User: What surface does this nanobody cover on its target, a PFL_4709 family integrating conjugative element protein from Comamonadaceae?

Target: MNSFHRRALVSFALLPALIVARQVRAQAAAPILLFKVVSPRDDVVVGIEAAQLGAGATPPVQRLAAMLADKGQLTLWQYASQHGEGGALVQAPLRQVVVFRNELLRIEPYTTPLAIKAPGAAK

Starting binder: EVQLVESGGGVVQPGRSLRLSCAASGFTRSRYSMHWVRQAPGKGLEWIGNINKRGRTDYNPSLKSLVTISRDDSTNTLYLQMNSLRAEDTAIYYCARELNRLSDDELNLAYWGKGTLVTVSS

In silico complex, binder last:
């Protein structure tokens, strides 16, 4: 009897993703600031949580522009006007886009009477 | 600088008609789709309709029989004709301009006027 010929079991496909589910609350309490990104080819409306722009006395649009200049690119939510519940129009996130620093690009503040939806809410 | 200025609002009796104007400056209106939107007291913003770059109109089905959108390219002006006005038509009326969009699936009302108040008194 020689039952000692066994192969070591190597569990190689298992990722012990110890993903401790952090209690993540919706970020709907943080205000969303909207901006228009103007370029020669098209314009797009983007949004960012005010907290992500940091604090300071400078206008938020200047803080966003400085952030883009420093990082070279930013991933932001593109916003669009959409029909919400009850048929009312809202400004809501559409998709994420990458905005690259470009000397032909201008960032402007954007205001709207539409209610602004956060990306963490369903669509 | 893009500007939109609504005018023609005021107090009007039920059953009457009213034409609102939206004077556009800083851009050529006919190159963009333009919209009318309203907000009644205590309600969200209701889409009324649009006129596209080619002059075709589309309307909120619930309002289609009551409203007509038109334009005058020589004066860079957008119009909203409203007929048979009722108390429920009391609202602030806005004109809005789309961005240059690359797809019909993307609506973005990027420029707004300040609105004009219409009060239908009964």
């Amino acid at each position: 009897m020689n039952s000692f010929h066994r192969r070591a079991l190597v569990s190689f496909a298992l990722l012990p993703a110890l993903i401790v589910a952090r209690q993540v609350r919706a970020q709907a309490a943080a205000p969303i600031l909207l901006f228009k990104v103007v370029s020669p080819r098209d314009d797009v409306v983007v949004g960012i949580e005010a907290a992500q722009l940091g604090a300071g006395a400078t206008p938020p649009v200047q803080r966003l522009a400085a952030m883009l200049a420093d990082k070279g690119q930013l991933t932001l939510w593109q916003y669009a006007s959409q029909h919400g519940e009850g048929g009312a129009l809202v400004q809501a996130p559409l998709r994420q886009v990458v905005v690259f620093r470009n000397e032909l690009l201008r960032i402007e503040p954007y205001t709207t009477p539409l209610a602004i939806k956060a990306p963490g809410a369903a669509k | 600088e893009v500007q939109l200025v609504e005018s023609g609002g005021g107090v009007v009796q039920p059953g009457r008609s009213l034409r609102l104007s939206c004077a556009a400056s800083g851009f050529t209106r006919s190159r963009y789709s333009m919209h009318w939107v309203r907000q009644a007291p205590g309600k969200g913003l209701e889409w009324i309709g649009n006129i596209n770059k080619r002059g075709r109109t589309d309307y909120n089905p619930s309002l289609k029989s009551l409203v007509t959108i038109s334009r005058d390219d020589s004066t860079n002006t957008l119009y909203l004709q409203m007929n048979s006005l009722r108390a429920e038509d009391t609202a602030i009326y806005y004109c809005a301009r789309e961005l240059n969009r690359l797809s019909d699936d993307e609506l973005n009302l990027a420029y707004w006027g300040k609105g004009t108040l219409v009060t239908v008194s009964s």

Advisor: It covers mostly strands and nearby loops. The binder's CDR3 pairs its backbone with target Ser81, while its framework rests on target His83, Leu89, Pro113 and Leu114. Numbering is sequential along each chain, not by an antibody scheme. All structures and outcomes here come from prediction rather than measurement.

User: Take the start as the reference until a design beats it. Binder Asn108 touches target Val45 and hydrogen-bonds to target Gln91 and the Tyr79 backbone. Tell me whether arginine in place of Asn108 leaves binding better or worse.

Advisor: Far worse, by prediction. No reliable pose emerges, though a long, charged side chain probably cannot fit where the short amide does.

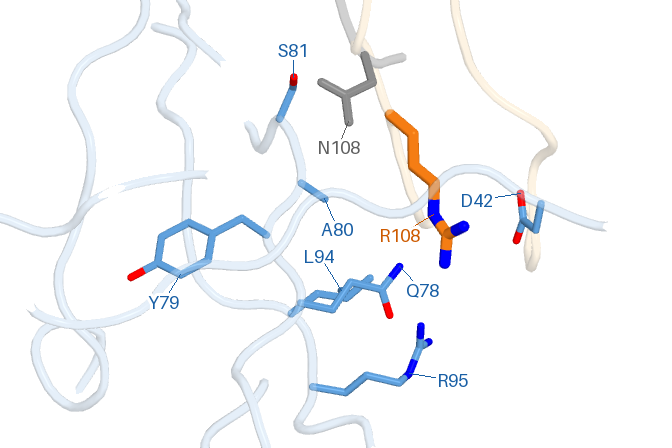
Arginine (orange) in place of binder Asn108 (gray), with target residues including Tyr79, Ala80 and Ser81 in blue. Throughout, dashed lines are the polar contacts of just the one model drawn; the description keeps to bonds found in a majority of the models.

User: Binder Ala110 only grazes target Lys36 and Tyr110. Does glutamine in place of Ala110 undermine what the reference does well?

Advisor: Yes, predicted binding weakens. The binder's placement is uncertain, so limited room for glutamine is only a guess.

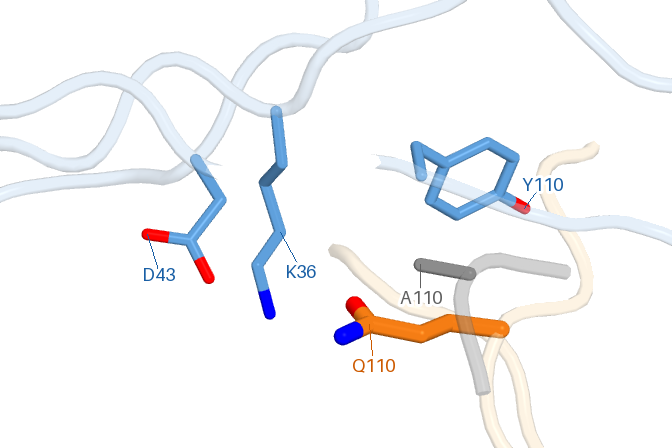
Glutamine in place of Ala110, with target Lys36, Asp43 and Tyr110.

User: Rate tyrosine in place of Asn108, that hydrogen-bonding amide, as positive, negative or null for predicted affinity.

Advisor: Strongly negative, most likely. The pose is too uncertain to read, but the ring may be too bulky to reproduce asparagine's bonds.

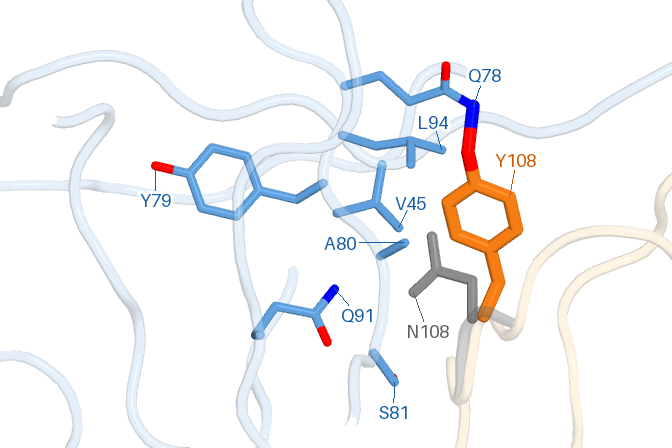
Tyrosine in place of Asn108, with target Val45, Tyr79 and Gln91.

User: Binder Leu107 lies against target Ser81, their backbones hydrogen-bonded. Is binding better or worse with methionine in place of Leu107?

Advisor: Better, as modelled, so this design becomes the reference. Methionine makes the same contacts, which leaves the gain unexplained, although its flexible chain may settle more comfortably on the strand.

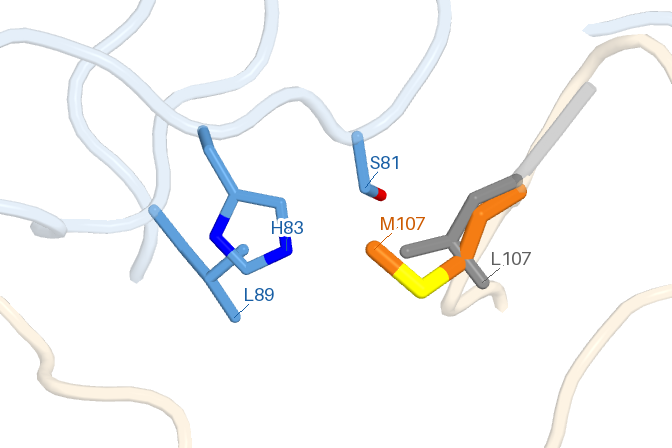
Methionine in place of Leu107, with target Ser81, His83 and Leu89.

User: Binder Ala110 now just brushes target Tyr110. Does leucine in place of Ala110 undermine the reference?

Advisor: Yes, it is expected to bind less well. Leucine packs against target Lys36 and Tyr110, but binder Asn108 loses its hold on target Val45, Tyr79 and Gln91. The added bulk seems to disturb that part of the loop.

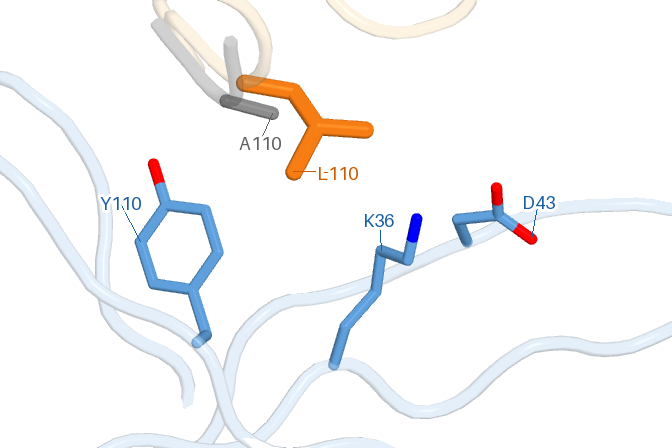
Leucine in place of Ala110, with target Lys36, Asp43 and Tyr110.

User: Arg29, in the binder's CDR1, has no lasting contact with the target. How do you rate isoleucine in place of Arg29?

Advisor: Positive for predicted affinity, and the change is carried forward. Isoleucine also stays off the target, so contacts do not explain the gain.

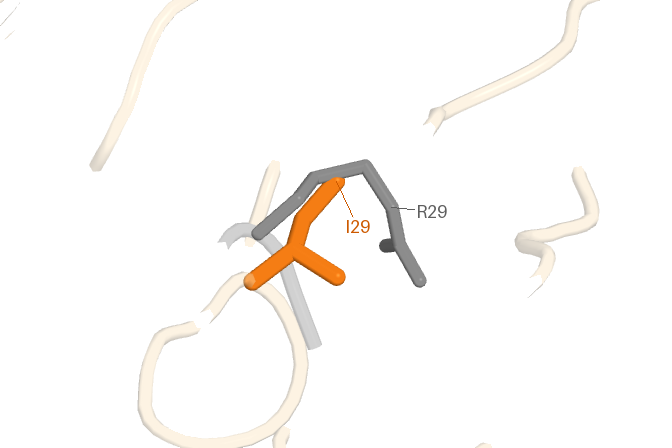
Isoleucine in place of Arg29, with no target residue close enough to draw.

User: Lys53, in the binder's CDR2, also lacks a stable target partner. Tell me whether phenylalanine in place of Lys53 helps or hurts.

Advisor: It helps computed binding and joins the reference. Phenylalanine finds no partner either, but binder Asn100 now touches target Asp42 and hydrogen-bonds to the Asp43 backbone, while binder Asn108 trades target Val45 for Ala80. The benefit may be indirect, through how CDR3 sits.

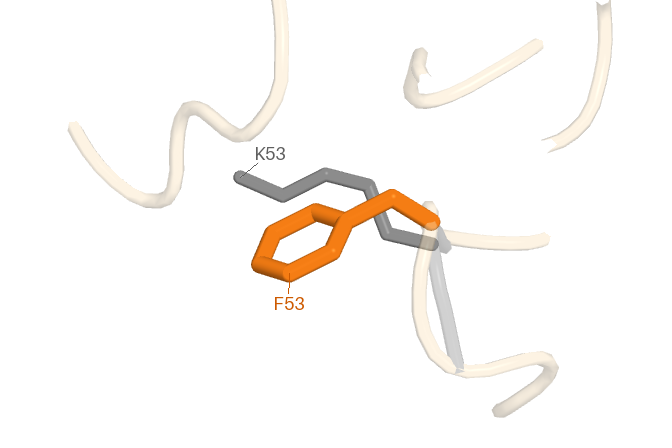
Phenylalanine in place of Lys53, with no target residue near enough to show.

User: Binder Tyr111 hydrogen-bonds to target Lys36. Does lysine in place of Tyr111 set the reference back?

Advisor: Yes, predicted binding falls. Lysine merely skims target Tyr110, and the pose shifts. Some contacts form elsewhere, but binder Leu99 leaves target Lys36 and Val44, and binder Asn100 leaves target Asp42. Replacing a hydrogen-bond partner with a like charge probably disfavors sitting beside target Lys36.

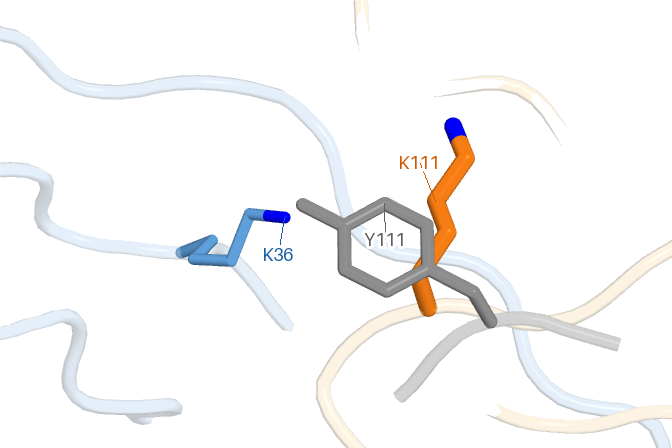
Lysine in place of Tyr111, with target Lys36.

User: Binder Ala110 now rests against target Tyr110. Rate tryptophan in place of Ala110.

Advisor: Strongly negative for expected affinity. The ring reaches target Lys36, Val45 and Tyr110, yet binder Leu99 loses target Val44. As with leucine, extra contact here appears to come at a neighbor's expense.

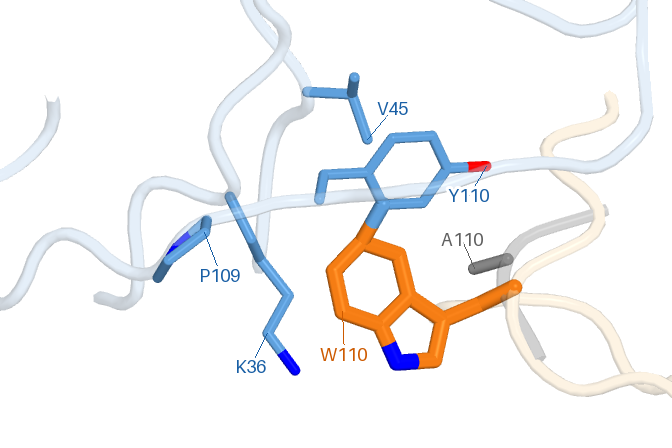
Tryptophan in place of Ala110, with target Lys36, Val45 and Tyr110.

User: Binder Asn100 touches target Asp42 and bonds to the Asp43 backbone. Is tyrosine in place of Asn100 better or worse?

Advisor: Much worse, as computed. Tyrosine keeps the backbone bond but not the Asp42 contact. Binder Leu99 also loses target Lys36, and binder Ala110 loses target Tyr110, suggesting that the ring unsettles the loop.

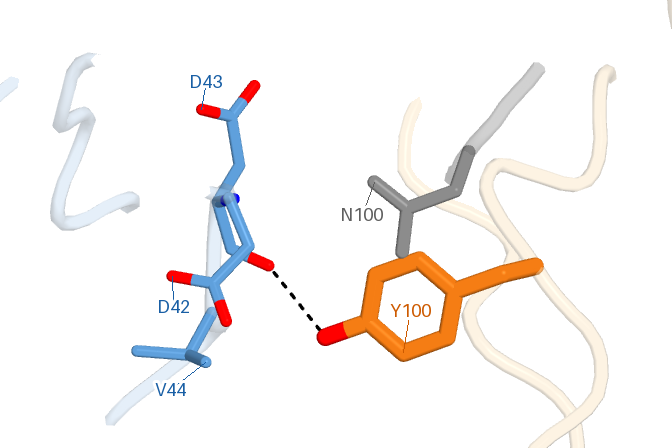
Tyrosine in place of Asn100, the old binder overlaid on the new pose, with target Asp42, Asp43 and Val44.

User: Given those same asparagine contacts, does histidine in place of Asn100 undermine the reference?

Advisor: Yes, severely, in the prediction. Histidine hardly reaches target Asp42 and lacks the backbone bond. The binder shifts, gaining some contacts but pulling its Leu99 off target Lys36 and Val44, and its Trp47 off target Leu89. Even a smaller ring seems a poor substitute for the amide.

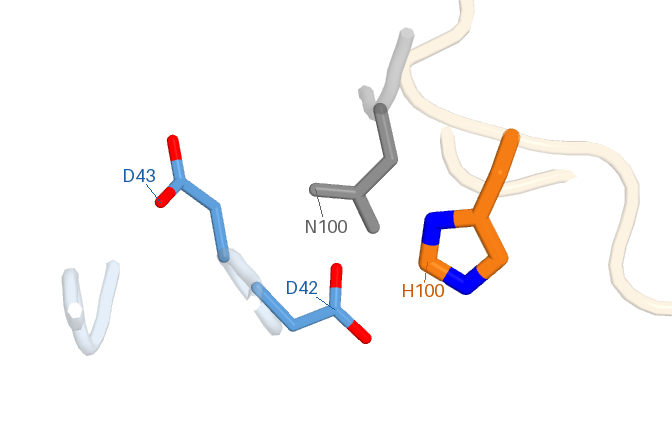
Histidine in place of Asn100, with target Asp42 and Asp43.

User: Binder Leu99 nestles among target Lys36, Asp43, Val44 and Val45. Is tryptophan in place of Leu99 positive, negative or null?

Advisor: Strongly negative for modelled affinity. There is no trustworthy pose to inspect, but a spot that suits leucine plausibly cannot hold a rigid double ring.

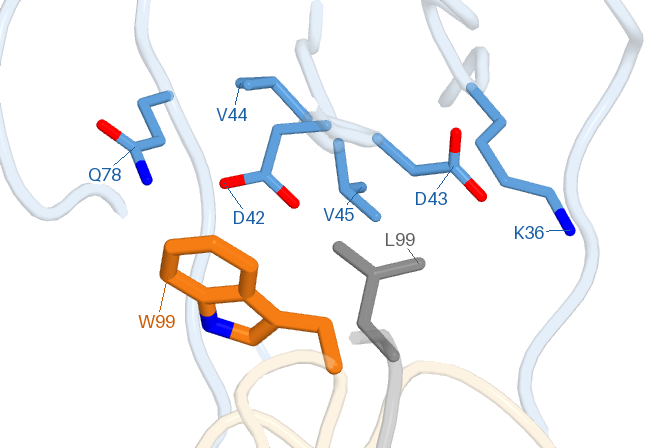
Tryptophan in place of Leu99, with target Lys36, Asp43, Val44 and Val45.

User: Tell me how binding fares with glutamate in place of Asn100, the residue against target Asp42 and Asp43.

Advisor: It is predicted to be far worse. Glutamate holds no consistent contact, and binder Leu99 loses target Val44. The two aspartates probably repel the added negative charge.

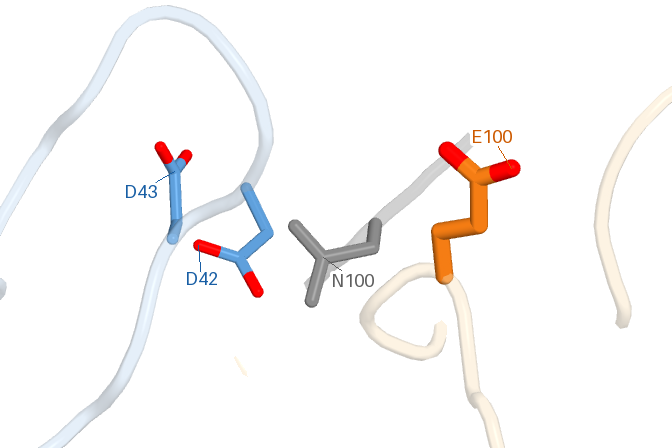
Glutamate in place of Asn100, with target Asp42 and Asp43.

User: Binder Ser103, in CDR3, makes no persistent target contact. Does arginine in place of Ser103 undermine the reference?

Advisor: No, it is predicted to build on it, and this design becomes the reference. Arginine forms a salt bridge with target Asp42. Binder Met107 also gains target His83, while binder Glu106 loses target Leu94. A long, positive side chain likely suits this acidic loop.

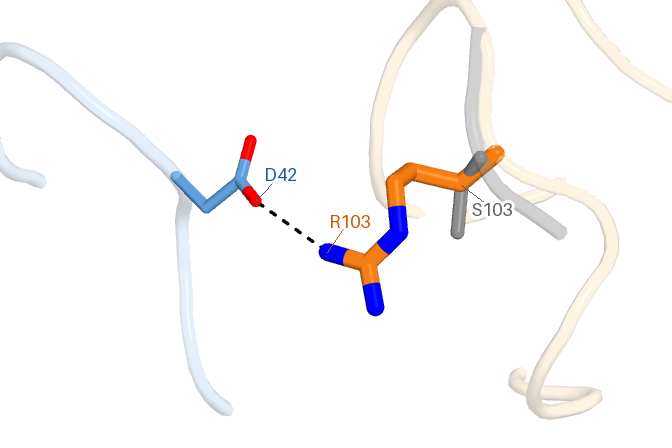
Arginine in place of Ser103, with target Asp42.

User: With Arg103 present, binder Asn100 still meets target Asp42 and the Asp43 backbone. Rate tyrosine in place of Asn100 in this setting.

Advisor: Again strongly negative for predicted affinity. Only the backbone bond survives at that position. Binder Glu106 gains target Gln78 and Leu94, but binder Leu99 loses target Lys36, Val44 and Val45. The ring apparently still dislodges its neighbor.

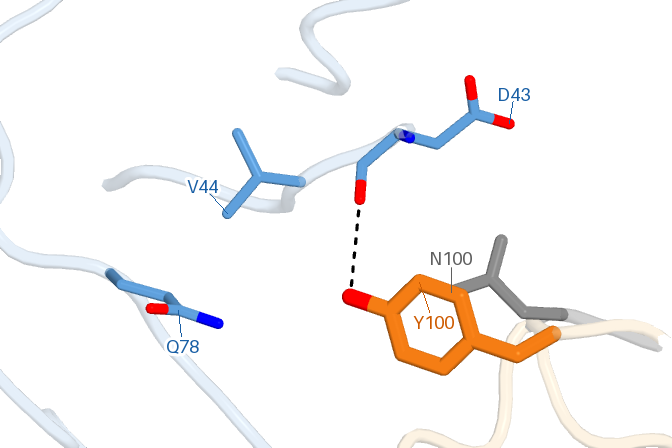
Tyrosine in place of Asn100, the old binder overlaid on the new pose, with target Asp43, Val44 and Gln78.

User: Binder Arg31, in CDR1, has no regular contact with the target. Is aspartate in place of Arg31 better or worse?

Advisor: Better, by prediction, and the change is kept. Aspartate does not engage the target either, so the contacts offer no reason.

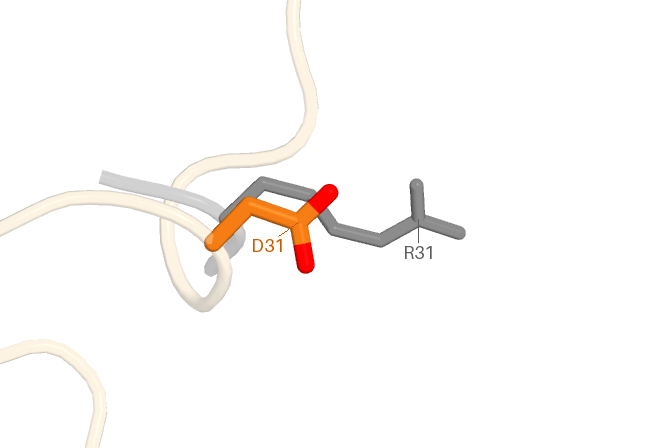
Aspartate in place of Arg31, with no target residue close enough to draw.

User: Binder Asn108 now touches target Ala80 and bonds to target Gln91 and the Tyr79 backbone. Does aspartate in place of Asn108 undermine the reference?

Advisor: No, computed binding roughly keeps pace, and the reference retains asparagine. Aspartate hydrogen-bonds to target Gln91 and Tyr110. Being nearly the same size, it probably fits the same space with partly different partners.

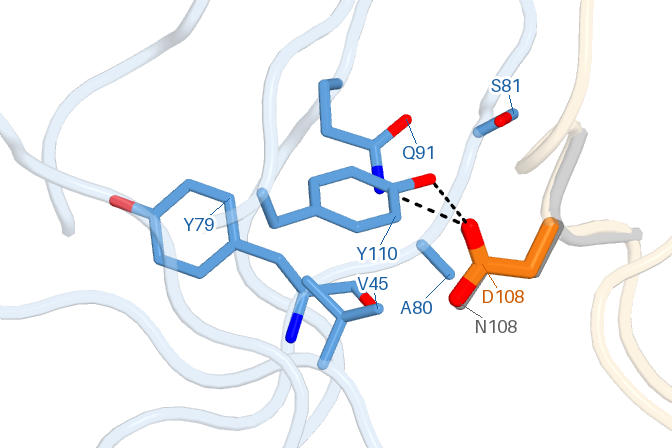
Aspartate in place of Asn108, with target Tyr79, Gln91 and Tyr110.

User: Which design ranks highest overall?

Advisor: The one carrying Ile29, Asp31, Phe53, Arg103 and Met107. It is predicted to bind far better than the start, with a confidently modelled interface.

Its sequence: EVQLVESGGGVVQPGRSLRLSCAASGFTISDYSMHWVRQAPGKGLEWIGNINFRGRTDYNPSLKSLVTISRDDSTNTLYLQMNSLRAEDTAIYYCARELNRLRDDEMNLAYWGKGTLVTVSS

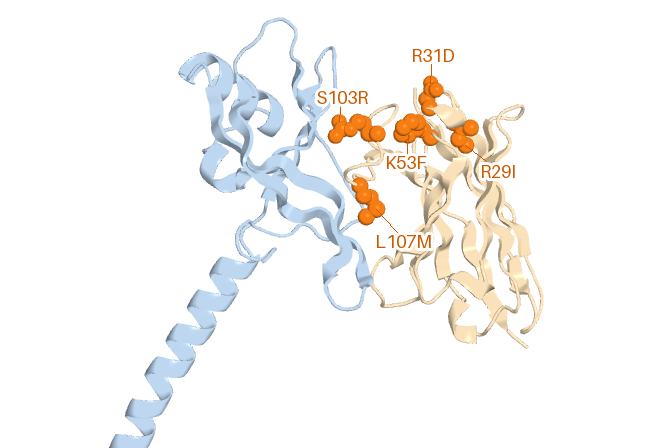
The whole final complex, target pale blue and binder pale orange, with side chains that differ from the start as orange spheres.

User: What does this target want from a binder?

Advisor: The predictions favor a CDR3 that follows the strand at target Ser81, with methionine preferred to leucine at binder position 107. Binder Glu106 pairs with target Arg95, and the hydrophobic framework residues Val37, Leu45, Trp47 and Trp112 cover target His83, Leu89, Pro113 and Leu114, though no design varies these binder residues.

They also favor compact side chains where the loop sits close: binder Leu99 on target Val44 and Val45, binder Asn100 on the target's Asp43 backbone, asparagine or aspartate at binder 108 for target Gln91, and alanine at binder 110. Binder Arg103 complements target Asp42, and binder Tyr111 suits target Lys36. Replacing the positive residues at binder 29, 31 and 53 helps without direct contact.

What the predictions disfavor is added bulk at binder 99, 100, 108 or 110, glutamate beside the target's Asp42 and Asp43, and lysine facing its Lys36.